The target is the plant O-methyltransferase dimerisation domain-containing protein from Bacteroidales bacterium Barb6XT.

Target sequence: MFTEYWKYLTVNAACRLGLFDALKIPMTAKELGGQLNLNERNLTILLKALCSIDFLKYDDSKFSLNEKSTLLTENNPESLKYACMNWAGEH

Starting minibinder sequence: MSDTEVVREALKIVREGLKNGDPERGVREALKVMEENMDAEPEMAVFVAIGLEALKTLSEMKREGASPEEQREAVKVYADKLEALLKEFEAAN

Backbone model:
């Protein structure tokens, strides 16, 4: 239960924060925090966890989307963003 | 302090904010304690993640004119989530 649930909740929180939609281009934690109005250090903890579970890429101090997180953006025709958010809301 | 102890302290801080009528400050202080003291394993990031979501929810509620009681109730939901996740973590480990 917890070994997968924390991953799901972490990804769901990122969706609700608009994190994936903000990553239209690769961004540093500082840039992303400024855009989302989030504390940079807390956001860095979240960003590193998302990298560790293969939902973001990290290169040259910048975070960017991968194939999985691209599916969690609102403007993607195949978006799963709202399905992800609704499933967490039922739990 | 272990990560579990850090989260437990954060939970105490949130519940104190509820009692003292300053729930948003309680959430912000809890996030600061976690930021400063957690040697973050990836799974422990979930506790930070739901805290950030709670602050975003509170910001939206304030913009929509939510009452202090409605805001307090939202933070209580967050505190209950934090406690439930901590218990799940402790049971699994």
């Amino acid at each position: 239960m917890f070994t997968e649930y924390w991953k799901y909740l972490t990804v769901n929180a990122a969706c609700r924060l608009g994190l994936f939609d903000a990553l239209k281009i690769p961004m540093t934690a500082k840039e992303l925090g400024g855009q989302l109005n989030l504390n940079e250090r807390n956001l860095t903890i979240l960003l590193k966890a998302l990298c560790s579970i293969d939902f973001l890429k990290y290169d040259d101090s910048k975070f960017s989307l991968n194939e999985k997180s691209t599916l969690l953006t609102e403007n993607n025709p195949e978006s799963l963003k709202y399905a992800c958010m609704n499933w967490a809301g039922e739990h | 302090m272990s990560d579990t102890e850090v989260v437990r302290e954060a939970l105490k801080i949130v519940r104190e904010g509820l009692k003292n009528g300053d729930p948003e400050r309680g959430v912000r202080e809890a996030l600061k304690v976690m930021e400063e003291n957690m040697d973050a394993e990836p799974e422990m990031a979930v506790f930070v993640a739901i805290g950030l979501e709670a602050l975003k929810t509170l910001s939206e509620m304030k913009r929509e004119g939510a009452s202090p009681e409605e805001q307090r109730e939202a933070v209580k939901v967050y505190a209950d989530k934090l406690e439930a996740l901590l218990k799940e973590f402790e049971a699994a480990n």

All structures and outcomes here are computed rather than measured, and each change in binding reflects how a model rates the variant's predicted interface.

What does L31Q/E88F do to the starting design?

Prediction: The variant is inferior by the score. The binder's Leu31 rests against target Asn42 and hydrogen-bonds to it through the backbone, whereas the polar Gln31 only grazes it. Binder Glu35 also loses its salt bridge to target Arg41. The new Phe88 meets target Phe2 more fully than glutamate does, apparently without compensating. The start remains the parent sequence.

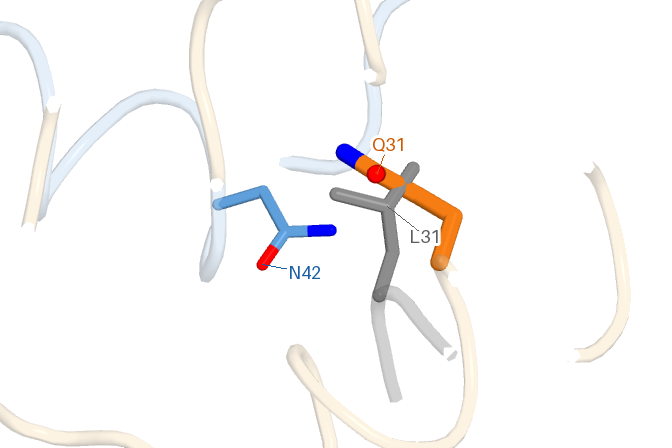
L31Q beside target Asn42, with the old side chain gray, the new one orange and the target blue. Each close-up shows one of several predicted models, with close polar atoms joined by dashes; the discussion ignores those that don't recur across predictions.

How does E43K/L52V fare?

Prediction: It brings a predicted loss. Binder position 43 still lies against target Trp6, and Val52 keeps leucine's contacts with target Leu17, Leu38 and Asn42, but binder Leu31 loses its backbone hydrogen bond. Either the charge reversal or the shorter side chain could be responsible.

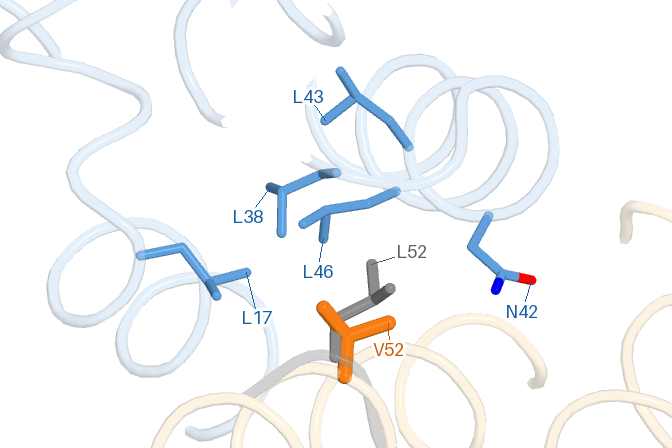
L52V among target Leu17, Leu38, Asn42, Leu43 and Leu46.

What follows from P42Q/A45V/L52H, all in the binder's third helix?

Prediction: A large predicted loss follows. In the parent sequence, Pro42 contacts target Trp6 and Ser52, Ala45 meets target Ile45, and Leu52 lies against target leucines. The variant cannot be placed reliably, so its contacts are unknown. Added bulk and polarity may suit this largely nonpolar surface poorly.

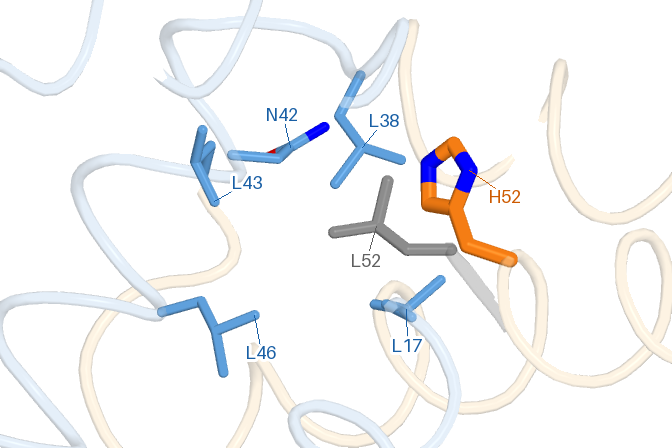
L52H with target Leu17, Leu38, Asn42, Leu43 and Leu46.

And if the step is T4S/A84F?

Prediction: This variant is superior by the score and becomes the parent sequence. Neither position, in the binder's first and fourth helices respectively, touches the target consistently before or after, and binder Leu31 loses its backbone hydrogen bond to target Asn42. The contacts do not explain the gain.

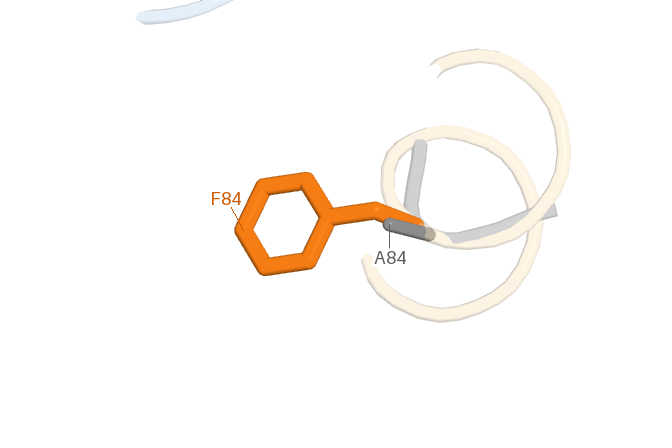
A84F, with no target residue near enough to be drawn.

Where does E35K/F89L lead?

Prediction: It leads to a predicted loss. In the binder's second helix, Lys35 trades glutamate's salt bridge with target Arg41 for a hydrogen bond to target Asn42 and contact with target Ile45. Leu89 scarcely reaches target Phe2, and binder Pro42 leaves target Trp6. Losing the charge pair and the aromatic pairing of binder Phe89 with Phe2 may outweigh the additions, which include binder Ala49 against target Thr10.

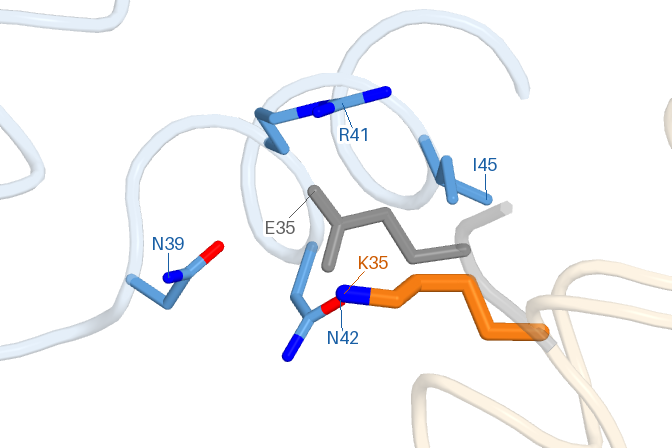
E35K near target Asn39, Arg41, Asn42 and Ile45.

How does L31V/A40T/K56L compare with the parent sequence?

Prediction: By the score, it is inferior. The shorter Val31 only brushes target Asn42, loop position 40 still has no lasting contact, and Leu56 retains lysine's contacts with target Arg16 and Leu17. Binder Thr57 and Glu60 gain a hydrogen bond and a salt bridge to Arg16, and binder Leu85 reaches target Tyr5. Looser packing at Asn42 may matter more, as may binder Pro42 parting from target Trp6.

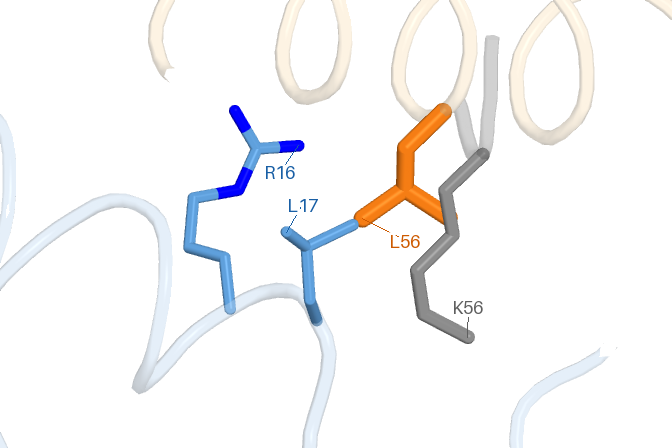
K56L beside target Arg16 and Leu17.

What should we expect of V46Q/L52R/E53D?

Prediction: The predicted loss is large. In the parent's third helix, Val46 contacts target Trp6 and Leu9, Leu52 contacts target Leu17 and Asn42, and Glu53 forms a salt bridge with target Arg16. No dependable arrangement emerges for the variant. Plausibly, polar groups are costly to bury here, and aspartate offers less reach toward the arginine.

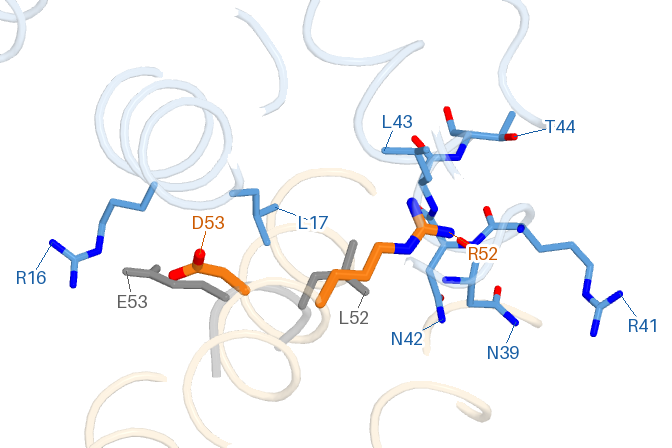
E53D and L52R, overlaid on the parent's pose, near target residues including Arg16, Leu17, Arg41 and Asn42.

What about V48A/E53I, in the same helix?

Prediction: It is far inferior by the score. Ala48 keeps valine's contact with target Asn42 but loses target Ile45. Ile53 touches target Ala13, Arg16 and Leu17, yet cannot form a salt bridge. Although binder Ala49 gains target Leu46, binder Val46 and Lys56 lose target Trp6 and Arg16, respectively. Both lost packing and lost charge pairing may contribute.

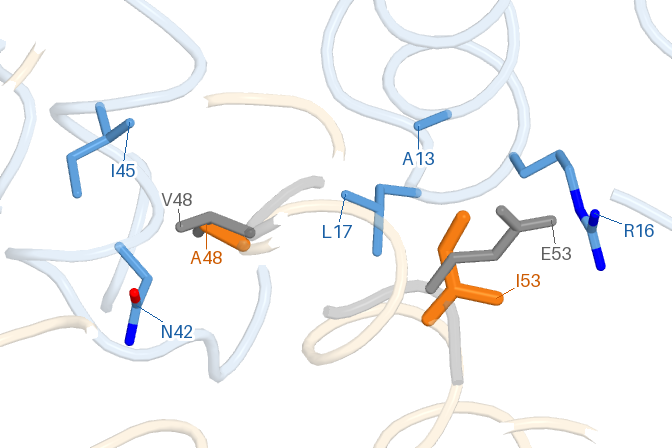
E53I and V48A with target Ala13, Arg16, Leu17, Asn42 and Ile45.

What happens with L31I/E43M?

Prediction: The pair gives a large predicted loss. Met43 keeps glutamate's contacts with target Phe2 and Trp6, while Ile31, branched nearer the backbone than leucine, hardly meets target Asn42. So modest a contact change leaves the size of the loss unexplained.

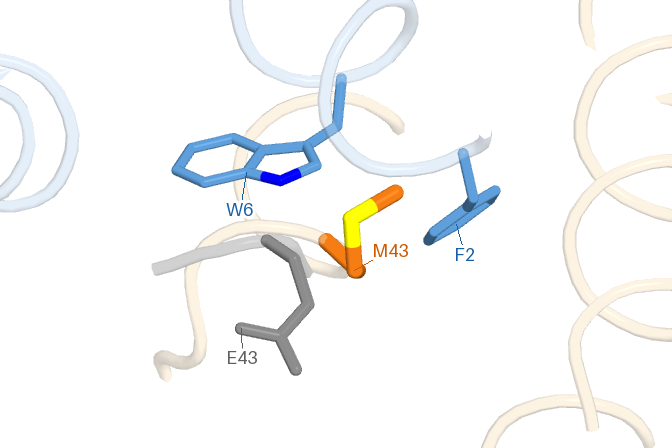
E43M beside target Phe2 and Trp6.

How does E43Q/E88D turn out?

Prediction: It is about level by the score, and the parent sequence stays. Gln43, similar to glutamate in shape, preserves the contacts with target Phe2 and Trp6. Asp88 stays against Phe2, adding a hydrogen bond to its backbone and contact with target Met1, without evident net benefit.

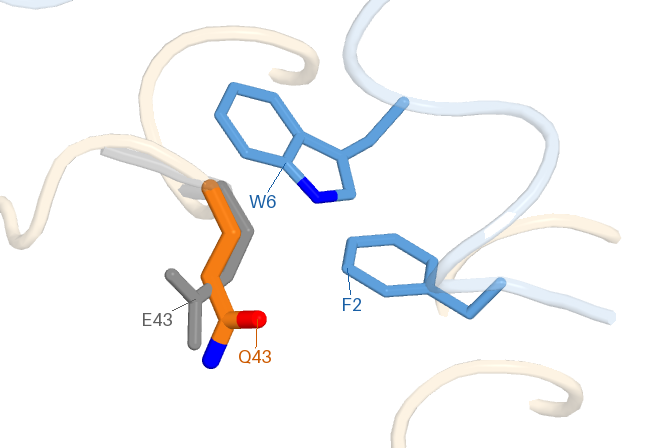
E43Q with target Phe2 and Trp6.

What is the effect of E35L/E43S?

Prediction: The variant is far inferior by the score, and its placement is uncertain. Leucine cannot reproduce binder Glu35's salt bridge to target Arg41, and serine may be too short to cover target Phe2 and Trp6. This step cannot separate those explanations.

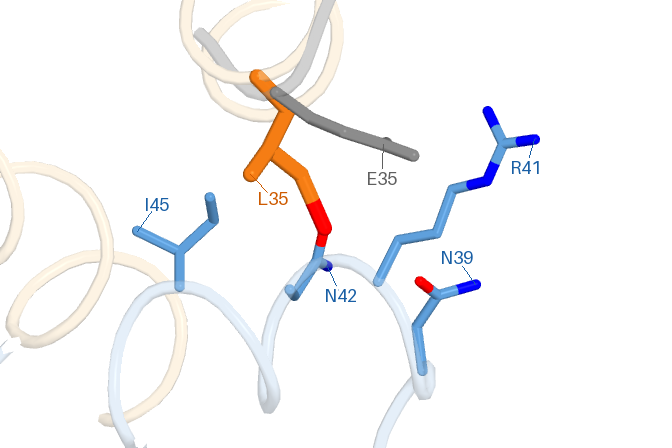
E35L near target Asn39, Arg41, Asn42 and Ile45.

Where does E43R/A49S/E88R stand?

Prediction: It shows a predicted loss. Arg43 still contacts target Phe2 and Trp6, Ser49 skims target Thr10, Ala13 and Leu46 as alanine does, and Arg88 keeps Phe2 while adding target Met1. The contacts offer no clear cause, though the charge reversals or the added hydroxyl could be unfavorable.

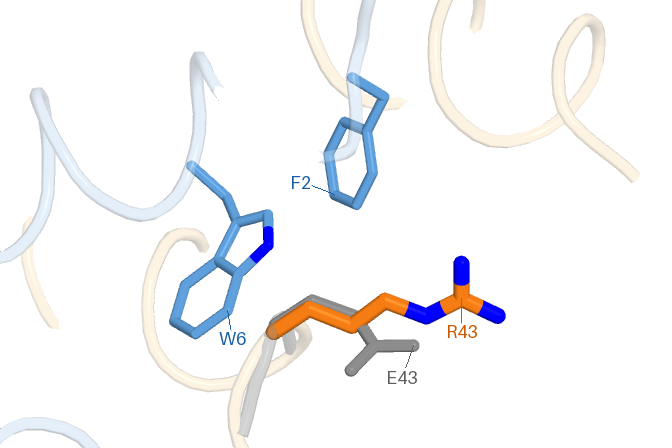
E43R beside target Phe2 and Trp6.

What comes of E35R/E43D/A49L?

Prediction: A large predicted loss results, with no trustworthy model of the complex. Judging from the parent sequence, Arg35 might repel target Arg41, Asp43 might fall short of target Phe2 and Trp6, and Leu49 might crowd target Thr10, Ala13 and Leu46.

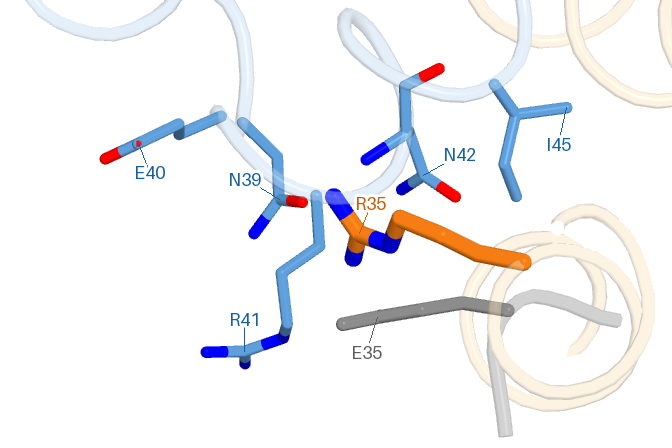
E35R, overlaid on the parent's pose, near target Asn39, Glu40, Arg41, Asn42 and Ile45.

How does L18I/E43Q compare?

Prediction: It yields a predicted gain, and both mutations enter the parent sequence. Position 18, in the binder's first helix, has no persistent target contact with either side chain. Gln43 keeps target Phe2 and Trp6, while binder Glu35 gains target Ile45. Since E43Q is neutral alongside E88D, Ile18 may help indirectly, but neither mutation is tested alone.

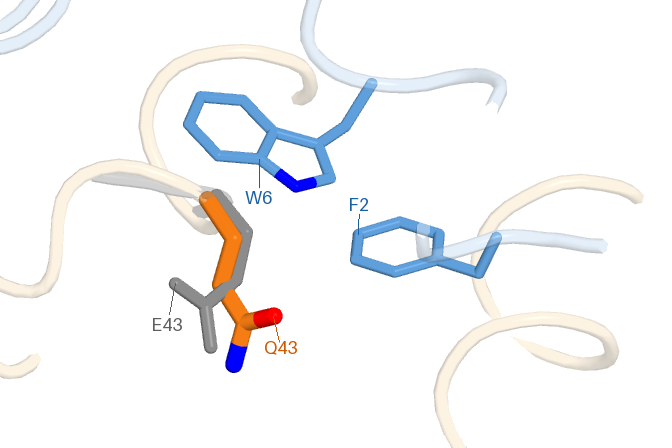
E43Q next to target Phe2 and Trp6.

What does Q43H/F84Q do?

Prediction: It proves inferior by the score. His43 keeps target Trp6 but loses target Phe2, as do binder Val46 and Phe47 in the case of Phe2. In this parent, Phe84 lies against target Tyr5, whereas Gln84 finds no regular partner. Reduced coverage of these aromatic rings is a plausible cause.

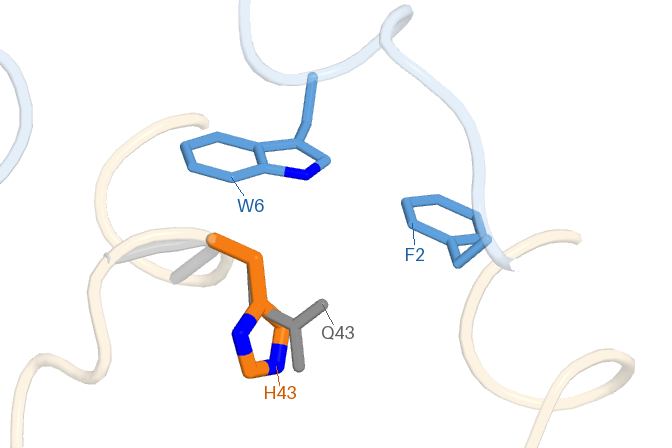
Q43H with target Phe2 and Trp6.

And what of E35G/M38Y/A40G?

Prediction: This step is superior by the score and becomes the parent sequence. Gly35 gives up the salt bridge to target Arg41, the hydrogen bond to target Asn42 and most contact with target Ile45. In the binder's loop, Tyr38 settles against Ile45, where methionine has no stable contact, and position 40 remains unengaged. Binder Pro42 loses target Ala49. The new ring may compensate, perhaps helped by glycine's flexibility, but no mutation can be credited alone.

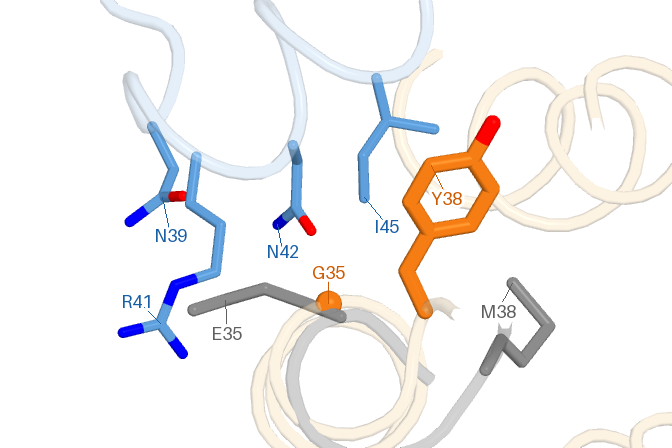
E35G and M38Y near target Asn39, Arg41, Asn42 and Ile45.

The best design overall carries T4S/L18I/E35G/M38Y/A40G/E43Q/A84F. It is far superior to the start by the score, and its interface is confidently predicted.

Final sequence: MSDSEVVREALKIVREGIKNGDPERGVREALKVMGENYDGEPQMAVFVAIGLEALKTLSEMKREGASPEEQREAVKVYADKLEFLLKEFEAAN

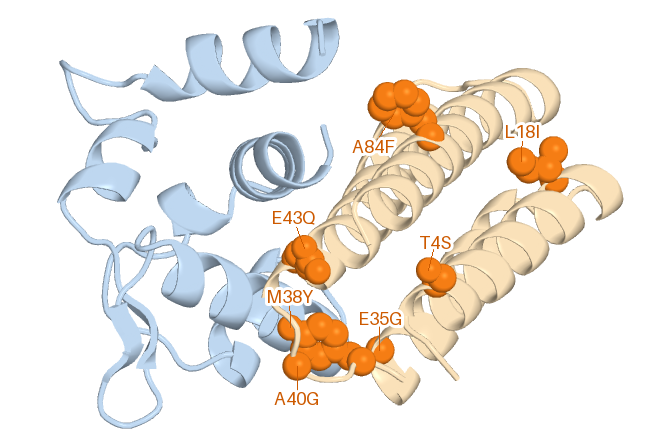
The final complex, with the target pale blue, the binder pale orange and side chains that differ from the start as orange spheres.

What, then, does this target want? The predictions favor a mostly nonpolar face on the binder's third helix. Pro42, Val46 and Phe47 cover the target's Phe2, Trp6 and Leu9 patch, Ala45 and Val48 meet target Ile45, a small Ala49 fits against target Thr10, and Leu52 meets target Leu17 and Asn42. The same helix supplies an acidic Glu53 for target Arg16, with Lys56 alongside, and glutamine or glutamate at 43 for the target's aromatic rings. Around it, they favor binder Leu31 at target Asn42, Leu85 at target Leu9, Phe89 at target Phe2, and Tyr38, with the nearby glycines, at target Ile45.

With the caution that every step combines mutations, the predictions argue against polar replacements at binder positions 42, 46 and 52, smaller side chains at 48 and 89, positive charge at 35 or 43, and replacing Leu31 or Glu53.